Interviewer: What is the target?

Designer: A halobacterial protein with an AbrB/MazE/SpoVT family DNA-binding domain. All structures and binding outcomes here are computational estimates, and none has been measured.

Interviewer: The target sequence is: MTNRIKQSGNGLALQITKPARTAGLVEEDEEGNPKERADIRVFAFDGLLLLLDADRVDDDDVAELAATAARDTSSLHRVMDASIQIAGNGYQVQLPPAEDAGFRVGDQPACTTAPNMLVLATRDTERLASDLETIRHEQLVEANSGG

The starting antibody Fv is: VH: QVQLVQSGAEVKKPGASVKVSCKASGYTFTRSAISWVRQAPGQGLEWMGVIYSIGYAEYAQKLQGRVTMTTDTSTSTAYMELRSLRSDDTAVYYCARGPKLKMDVWGQGTTVTVSS VL: DIQMTQSPSSLSASVGDRVTITCRASEDVYIYLSWYQQKPGKAPKLLIYAADNLHTGVPSRFSGSGSGTDFTLTISSLQPEDFATYYCQQNVYTVTFGQGTKLEIK

Modelled complex:
């Protein structure tokens, strides 16, 4: 589920069609036409981008995910709000924070999904991405059982 | 229904500090960022910074070192403290909810006057 | 810091006119530009975010366009309540506002 980071204007963009659908960041009608696209909060760490639907992920859950990534990478370079764009028959996101995280044109980040979340990672951060996926699923189990 | 209510007007002398509060109601406080924006008399809008629920803050470069933004989630209140006040800090100070892209709810403003 | 320059700084127009206000960024801001309206003594109101997304409750006579460095706010048919100051704002690095465009009744 990875595409190459490409140049869009002076910045970086990534096609996210399948992962956006899998993570529930986009909603489509019965005919496959776009209906809704999440507003995305992007956190940039060394070698990792965390993308969250900040309207649907509880604030305590956002804090847990971001703090875990900050601890493991000893960084947090930037937080930015981003929008998902329709691009042809799919979806893309323009990600200026990708440069802050060390990504370049032509990189193929590992893309990990969980409900309302995407994580873009390098080889050095793939285990952290997997940990974040696990944490996100545990957050959802807690919400359903407690509430 | 959704509201941001700010603390009252303040008059300060140069060199003092001011701390403005912004109390949120009608929504889940911890889901949104709070920005602070000021406007000097007859001037445009100047962004001061933003505080996120995780405790991460970003400040305008001009104000770096003089400003601190905090939140108290138990009272749904954001705070902005500006130190070492100067006469050109005289302004109306607004808090605003939402992502930086989409500041959709604004407080009523707090007038801070810095004069000798 | 990314400088945002609005044109014109002020303009006069009549009810029913079509008005355009432009905003230029000193660096690429992609689509990450918003428009606000402010009336004297009031807090700003969000009109448009991410270049062309109309905020909920904003009348459809307002529209936005552009990407990169050049953006436009259009009011298709001015109403009496539209006489105000308009600001653009980028959020790619920190936040900066344009200097404002005052729209006055002719």
């Amino acid at each position: 589920m990875t595409n190459r980071i490409k140049q869009s204007g002076n910045g970086l963009a990534l096609q996210i069609t399948k992962p956006a659908r899998t993570a529930g960041l986009v909603e489509e009608d019965e005919e496959g036409n776009p209906k809704e696209r999440a507003d995305i909060r992007v956190f940039a760490f060394d070698g990792l981008l965390l993308l969250l639907d900040a309207d649907r992920v509880d604030d305590d859950d956002v804090a847990e995910l971001a703090a875990t990534a900050a601890r493991d990478t000893s960084s947090l370079h930037r937080v930015m709000d981003a929008s998902i764009q329709i691009a042809g028959n799919g979806y893309q996101v323009q990600l200026p924070p990708a440069e802050d995280a060390g990504f370049r044109v032509g990189d193929q980040p590992a893309c990990t999904t969980a409900p309302n979340m995407l994580v873009l990672a390098t080889r050095d951060t793939e285990r952290l991405a997997s940990d974040l996926e696990t944490i996100r699923h545990e957050q959802l189990v807690e919400a359903n059982s407690g509430g | 229904q959704v509201q941001l209510v700010q603390s009252g007007a303040e008059v300060k002398k140069p060199g003092a500090s001011v701390k403005v509060s912004c109390k949120a109601s009608g929504y889940t406080f911890t889901r949104s960022a709070i920005s602070w924006v000021r406007q000097a008399p007859g001037q445009g809008l100047e962004w001061m910074g933003v505080i996120y629920s995780i405790g991460y803050a970003e400040y305008a470069q001009k104000l770096q070192g003089r400003v601190t933004m905090t939140t108290d989630t138990s009272t749904s209140t954001a705070y902005m403290e500006l130190r070492s006040l100067r006469s050109d800090d005289t302004a109306v100070y607004y808090c605003a909810r939402g992502p930086k892209l989409k500041m959709d709810v604004w407080g009523q403003g707090t007038t801070v006057t810095v004069s000798s | 810091d990314i400088q945002m320059t609005q044109s014109p700084s002020s303009l006069s127009a009549s009810v029913g006119d079509r008005v355009t206000i432009t905003c230029r960024a000193s660096e690429d801001v992609y689509i990450y530009l918003s428009w606000y309206q402010q009336k004297p003594g009031k807090a700003p109101k969000l009109l448009i975010y991410a270049a062309d997304n109309l905020h909920t409750g904003v009348p459809s006579r307002f529209s936005g366009s552009g990407s990169g460095t050049d953006f436009t706010l259009t009011i298709s048919s001015l109403q009496p309540e539209d006489f105000a100051t308009y600001y653009c704002q980028q959020n790619v690095y920190t936040v900066t506002f344009g200097q404002g465009t005052k729209l006055e009744i002719k």

Where is the site?

Designer: It spans strands carrying Arg41, Phe43 and Arg78 to Ala82, a helix bearing Asp59, and nearby loops. Target residues have no prefix, while H: and L: mark the antibody's heavy and light chains, each numbered sequentially.

Interviewer: We begin with H:p.Pro99Ser, in CDR-H3, where proline rests against Asp81. What happens?

Designer: Computed binding goes up, making this the incumbent, our best design so far. Serine keeps the contact and hydrogen-bonds to Asp81, probably suiting a carboxylate better than a nonpolar ring does.

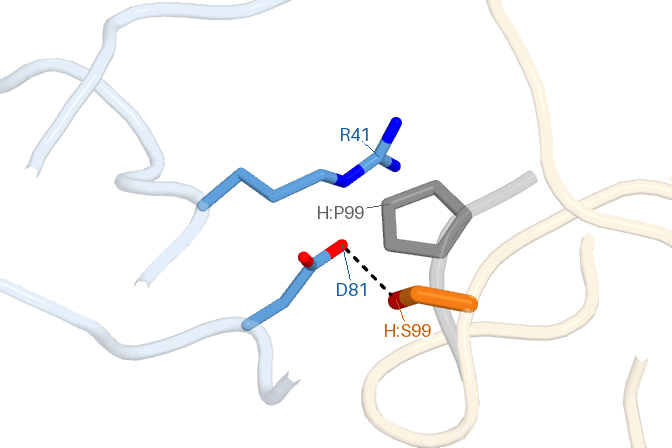
H:p.Pro99Ser near Arg41 and Asp81, with the old side chain gray, the new one orange and target residues blue. Each close-up shows one of several predicted models, with close polar atoms joined by dashes; some don't hold up in repeat predictions, and the text doesn't count them.

Interviewer: L:p.Tyr93Pro replaces a CDR-L3 tyrosine lying against Arg78.

Designer: It ranks far worse. Proline still touches Arg78, but neighboring L:Val92 loses its backbone hydrogen bond to that arginine, suggesting that the rigid ring distorts the loop.

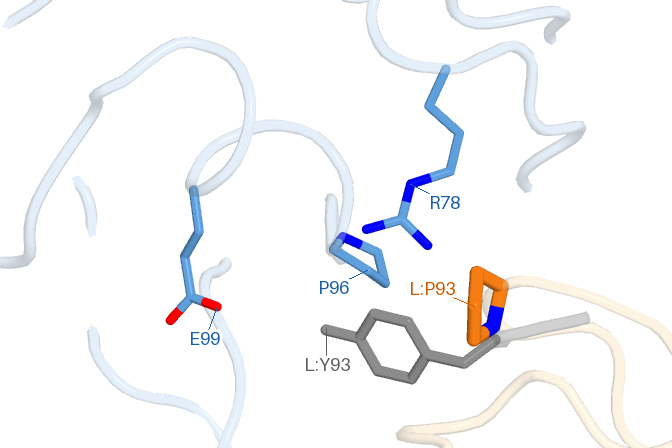
L:p.Tyr93Pro with Arg78 and Pro96.

Interviewer: What about H:p.Ile54Leu? This CDR-H2 isoleucine sits on Phe43 and Ala63.

Designer: The modelled interaction gets weaker. Leucine reaches the same residues, so contacts don't explain it; isoleucine's branching may fit this hydrophobic patch better.

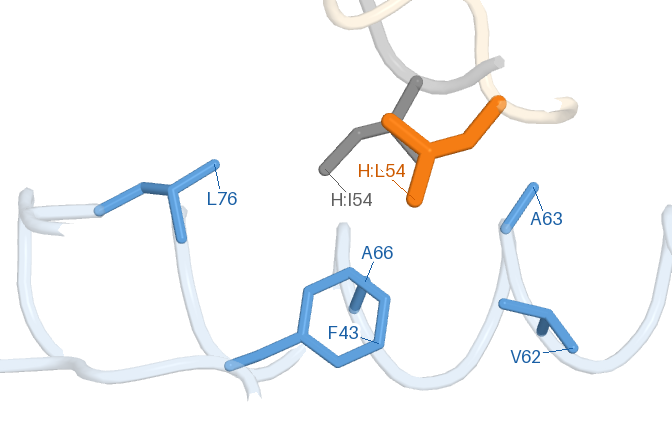
H:p.Ile54Leu with Phe43, Val62, Ala63 and Ala66.

Interviewer: H:p.Leu101Ser changes a CDR-H3 leucine that leans on Asp81.

Designer: It is predicted to be tolerated, ranking about level, so the incumbent stays. Serine hydrogen-bonds to Asp81 and H:Lys100 gains a bond to Val79's backbone, perhaps offsetting the lost packing.

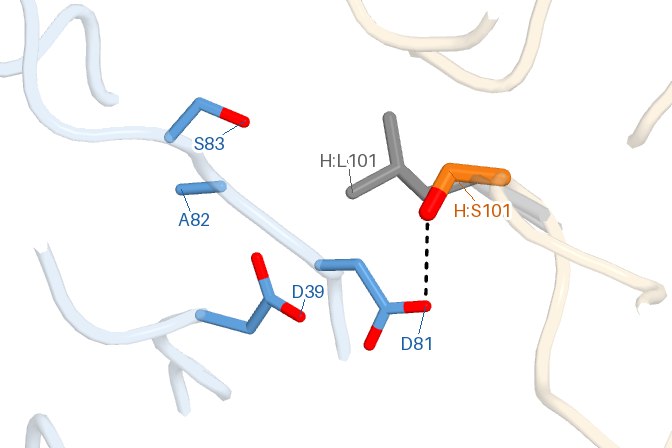
H:p.Leu101Ser with Asp81, Ala82 and Ser83.

Interviewer: Next door, H:Lys102 forms a salt bridge with Asp39. How does H:p.Lys102Leu fare?

Designer: Computed binding drops sharply, and no reliable pose emerges. Leucine cannot pair with a carboxylate, so the charge probably anchors this loop.

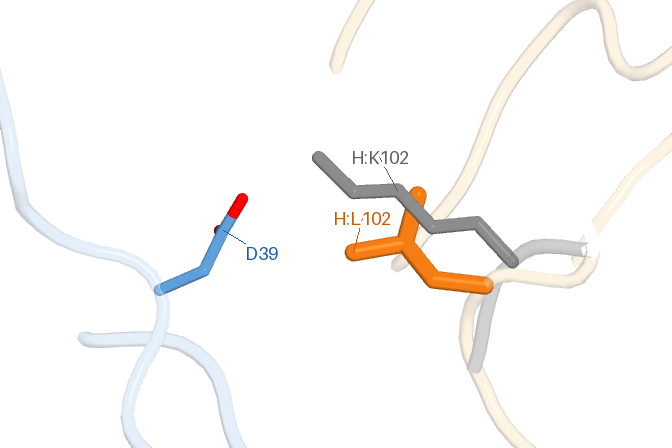
H:p.Lys102Leu with Asp39.

Interviewer: L:p.Tyr32Asn alters a CDR-L1 tyrosine that contacts Met80 and Ala82 and hydrogen-bonds to Gln94's backbone.

Designer: The variant is expected to be a much weaker binder, and its placement is uncertain. Asparagine can form hydrogen bonds, but likely lacks the ring's reach and packing surface.

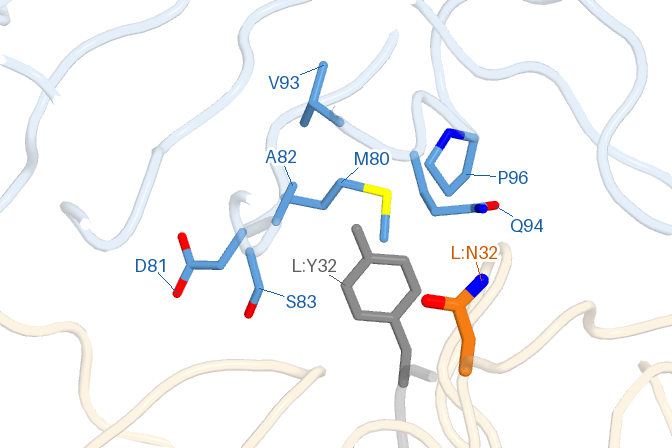
L:p.Tyr32Asn with Met80, Ala82 and Gln94.

Interviewer: And H:p.Tyr52Trp, where the CDR-H2 tyrosine lies against Arg41 and Val79?

Designer: That is predicted to be severely damaging, leaving no convincing complex. The larger ring system may not fit the space.

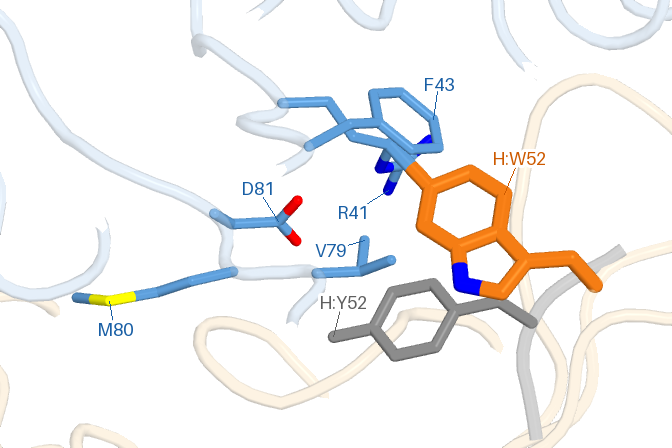
H:p.Tyr52Trp with Arg41, Phe43 and Val79.

Interviewer: In the same loop, H:p.Tyr56Val replaces a ring covering Leu76 and Val79.

Designer: The modelled interaction gets much weaker. Valine keeps Leu76 but loses Val79, apparently too short to span both. A new bond from H:Ser32's backbone to Asp59 doesn't compensate.

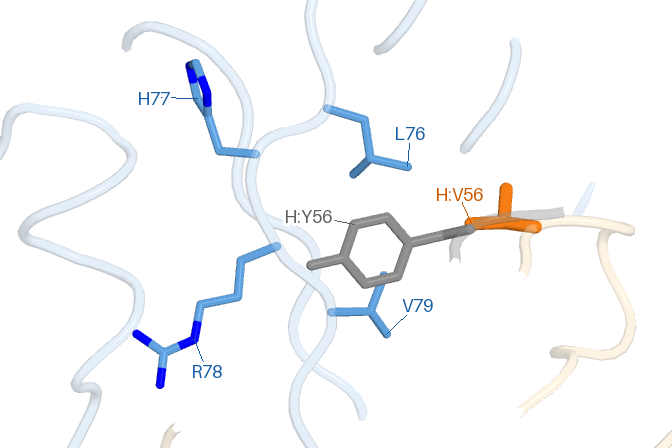
H:p.Tyr56Val with Leu76 and Val79.

Interviewer: H:p.Phe29Tyr adds a hydroxyl to a CDR-H1 residue with no consistent target contact.

Designer: It ranks better and becomes the incumbent. Tyrosine only grazes Asp59, which hardly explains the gain; an effect on loop shape is possible.

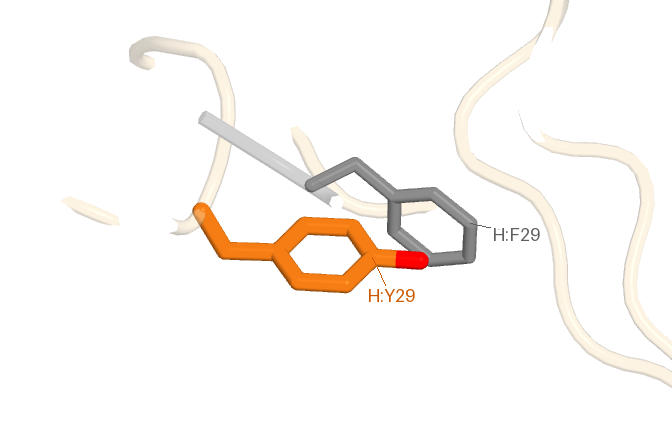
H:p.Phe29Tyr, with the old binder laid onto the new pose and no target residue close enough to draw.

Interviewer: Nearby is H:p.Arg31Asn. This arginine initially paired with Asp58, but in the incumbent its backbone hydrogen-bonds to Arg41.

Designer: The mutation is predicted to be advantageous and is kept. Asparagine's side chain bonds to Arg41. A neutral amide plausibly suits that positive neighbor better than another arginine.

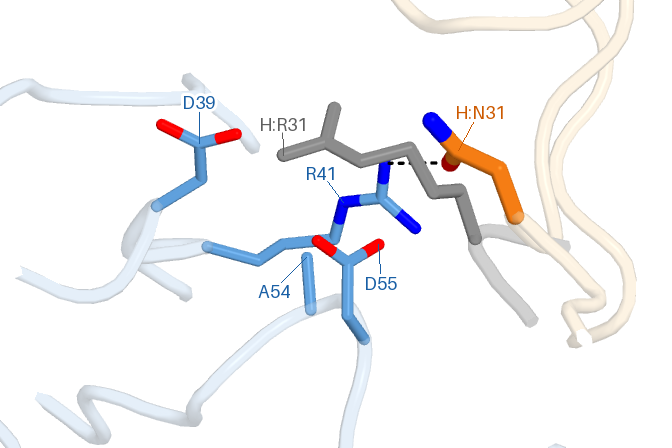
H:p.Arg31Asn with Arg41, Ala54 and Asp55.

Interviewer: Now H:p.Ser32Gly + H:p.Ser53Thr + H:p.Leu101Met. Beforehand, H:Ser32 hydrogen-bonds to Arg41, H:Ser53 touches Asp59, and H:Leu101 touches Asp81.

Designer: Computed binding rises, and all three are carried forward. H:Gly32 bonds to Asp59 through its backbone, H:Thr53 stays against Asp59, and H:Met101 spreads across Asp39, Asp81, Ala82 and Ser83. H:Tyr29 and H:Asn31 gain backbone-to-backbone bonds with Asp59 and Ala54 respectively, and H:Asn31 also bonds to Asp55. Closer seating of CDR-H1 and broader packing could both help, but this step cannot apportion credit.

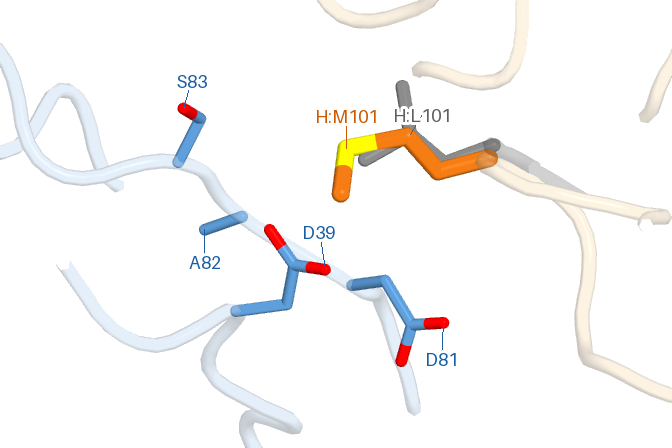
H:p.Leu101Met with Asp39, Asp81, Ala82 and Ser83.

Interviewer: L:p.Tyr32Met returns to the tyrosine that touches Met80, Ala82 and Gln94 and bonds to Gln94's backbone.

Designer: It ranks far worse, with no dependable pose. Hydrophobic length seems insufficient; taken with asparagine, this suggests the site needs the ring, its hydroxyl or both.

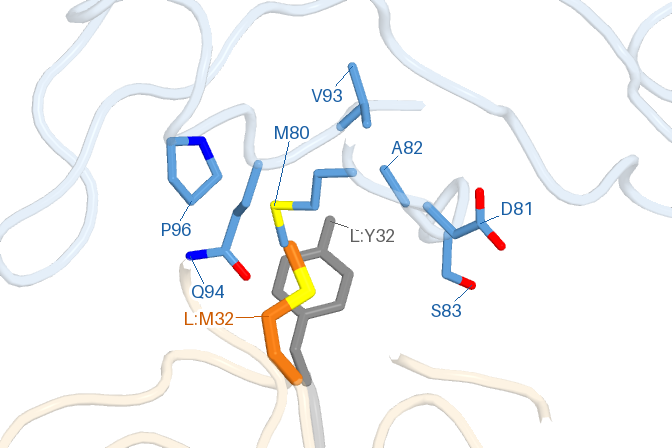
L:p.Tyr32Met laid onto the earlier design's pose, with Met80, Ala82 and Gln94.

Interviewer: What does H:p.Tyr52Lys do, replacing the ring against Arg41 and Val79?

Designer: Computed binding falls steeply, and the docking is unresolved. Lysine would bring positive charge near Arg41. Since tryptophan also fares badly, tyrosine's particular size and shape probably matter.

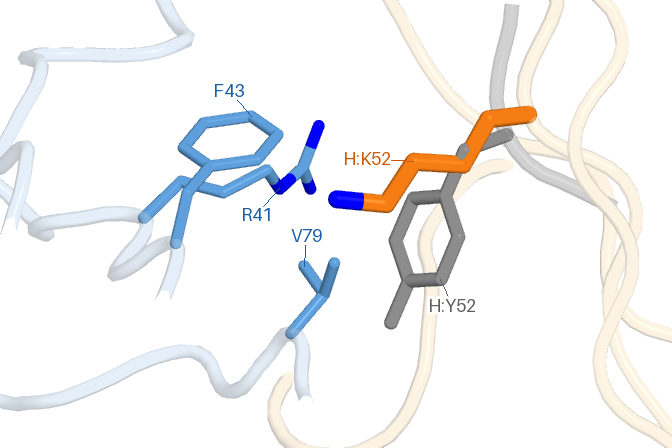
H:p.Tyr52Lys laid onto the earlier design's pose, with Arg41 and Val79.

Interviewer: H:p.Tyr29Phe restores the original residue where tyrosine now shares a backbone-to-backbone bond with Asp59.

Designer: We expect a weaker binder, so tyrosine stays. Phenylalanine merely brushes Asp59, and H:Thr30 loses contact with Asp55. Because the lost bond involves backbone atoms, the hydroxyl presumably helps indirectly, by positioning the loop.

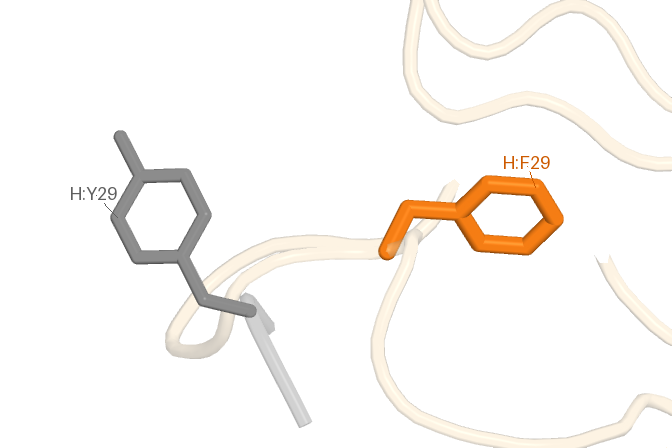
H:p.Tyr29Phe, with the old binder laid onto the new pose and no target residue close enough to draw.

Interviewer: Consider H:p.Asn31Gln + H:p.Tyr56Ser + L:p.Tyr32Gly. The asparagine bonds to Arg41, Ala54, Asp55 and Asp59. H:Tyr56 covers Leu76 and Val79, and L:Tyr32 engages Met80, Ala82 and Gln94.

Designer: Together they are predicted to be highly damaging, and no trustworthy pose remains. Losing both rings is a plausible cause, given the earlier single mutations, but glutamine's own effect is unknown.

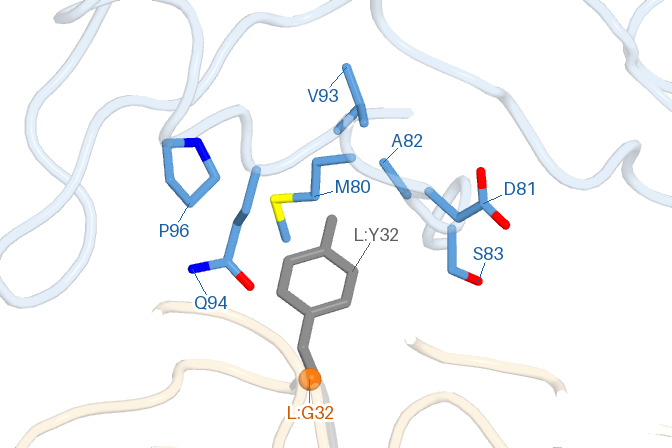
L:p.Tyr32Gly laid onto the earlier design's pose, with Met80, Ala82 and Gln94.

Interviewer: L:p.Asn91Ser shortens a CDR-L3 residue that hydrogen-bonds to Asp81's backbone.

Designer: Computed binding is essentially unchanged, and the incumbent stands. Serine loses the bond and only skims Met80, so that bond appears dispensable.

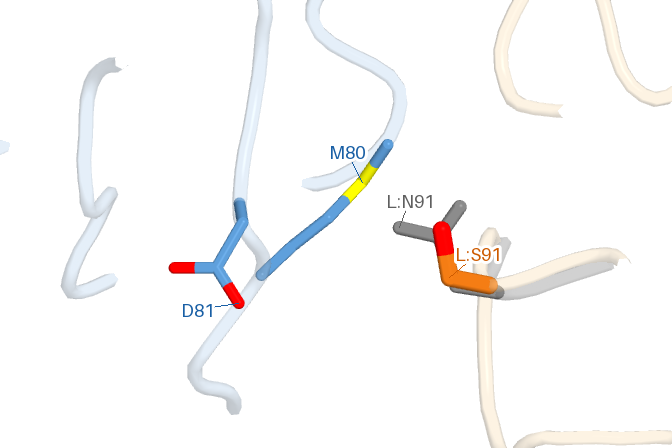
L:p.Asn91Ser with Met80 and Asp81.

Interviewer: And H:p.Glu58Arg, at a CDR-H2 glutamate in marginal contact with Arg78 and Val79?

Designer: The modelled interaction weakens greatly. Arginine finds no lasting contact, while H:Lys100 and L:Asn91 lose their bonds to the backbones of Val79 and Asp81. Repulsion from Arg78 may be shifting the antibody.

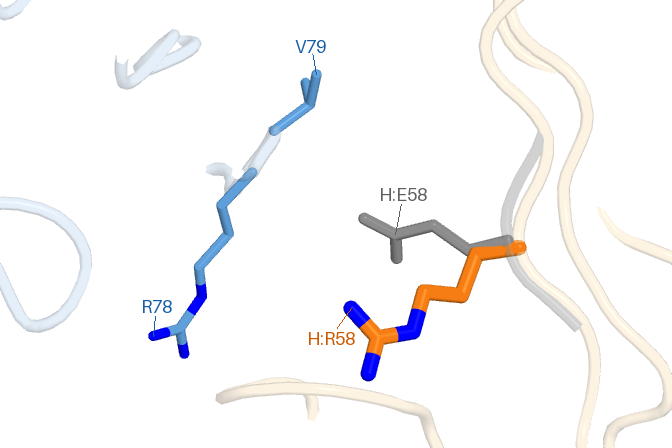
H:p.Glu58Arg with Arg78 and Val79.

Interviewer: Which design comes out best overall?

Designer: The incumbent carrying H:p.Phe29Tyr + H:p.Arg31Asn + H:p.Ser32Gly + H:p.Ser53Thr + H:p.Pro99Ser + H:p.Leu101Met. It ranks far better than the start, with a confidently predicted interface, although H:Ser99 now simply rests against Asp81 without its earlier hydrogen bond.

Its sequence is: VH: QVQLVQSGAEVKKPGASVKVSCKASGYTYTNGAISWVRQAPGQGLEWMGVIYTIGYAEYAQKLQGRVTMTTDTSTSTAYMELRSLRSDDTAVYYCARGSKMKMDVWGQGTTVTVSS VL: DIQMTQSPSSLSASVGDRVTITCRASEDVYIYLSWYQQKPGKAPKLLIYAADNLHTGVPSRFSGSGSGTDFTLTISSLQPEDFATYYCQQNVYTVTFGQGTKLEIK

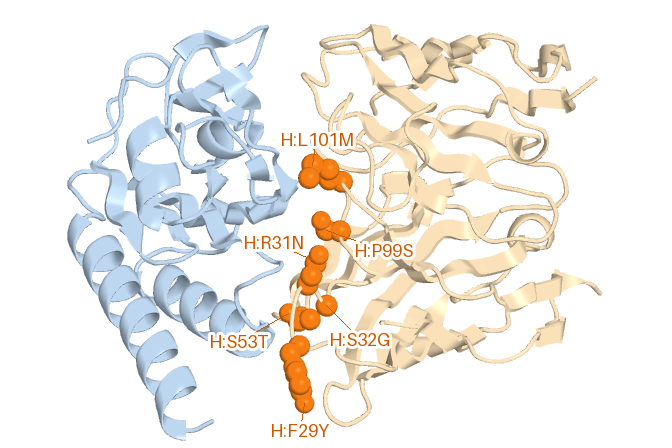
The whole final complex, with the target pale blue, the binder pale orange and side chains that differ from the start as orange spheres.

Interviewer: So what does this target want from a binder?

Designer: The predictions favor a core of tyrosines: H:Tyr52 against Arg41 and Val79, H:Tyr56 across Leu76 and Val79, and L:Tyr32 against Met80, Ala82 and Gln94. They also favor H:Ile54 on the hydrophobic patch around Phe43, and the positive H:Lys102 opposite Asp39.

Around that core, they prefer H:Tyr29, a neutral amide at H:Asn31 and the small, polar H:Ser99. H:Gly32, H:Thr53 and H:Met101 are supported only as a group. Positions H:101 and L:91 each tolerate serine.

They argue against replacing the core tyrosines, removing the H:Lys102 charge, putting proline at L:93, or placing positive side chains beside Arg41 or Arg78. Even leucine for H:Ile54 lowers computed binding, so shape seems to matter as well as chemistry.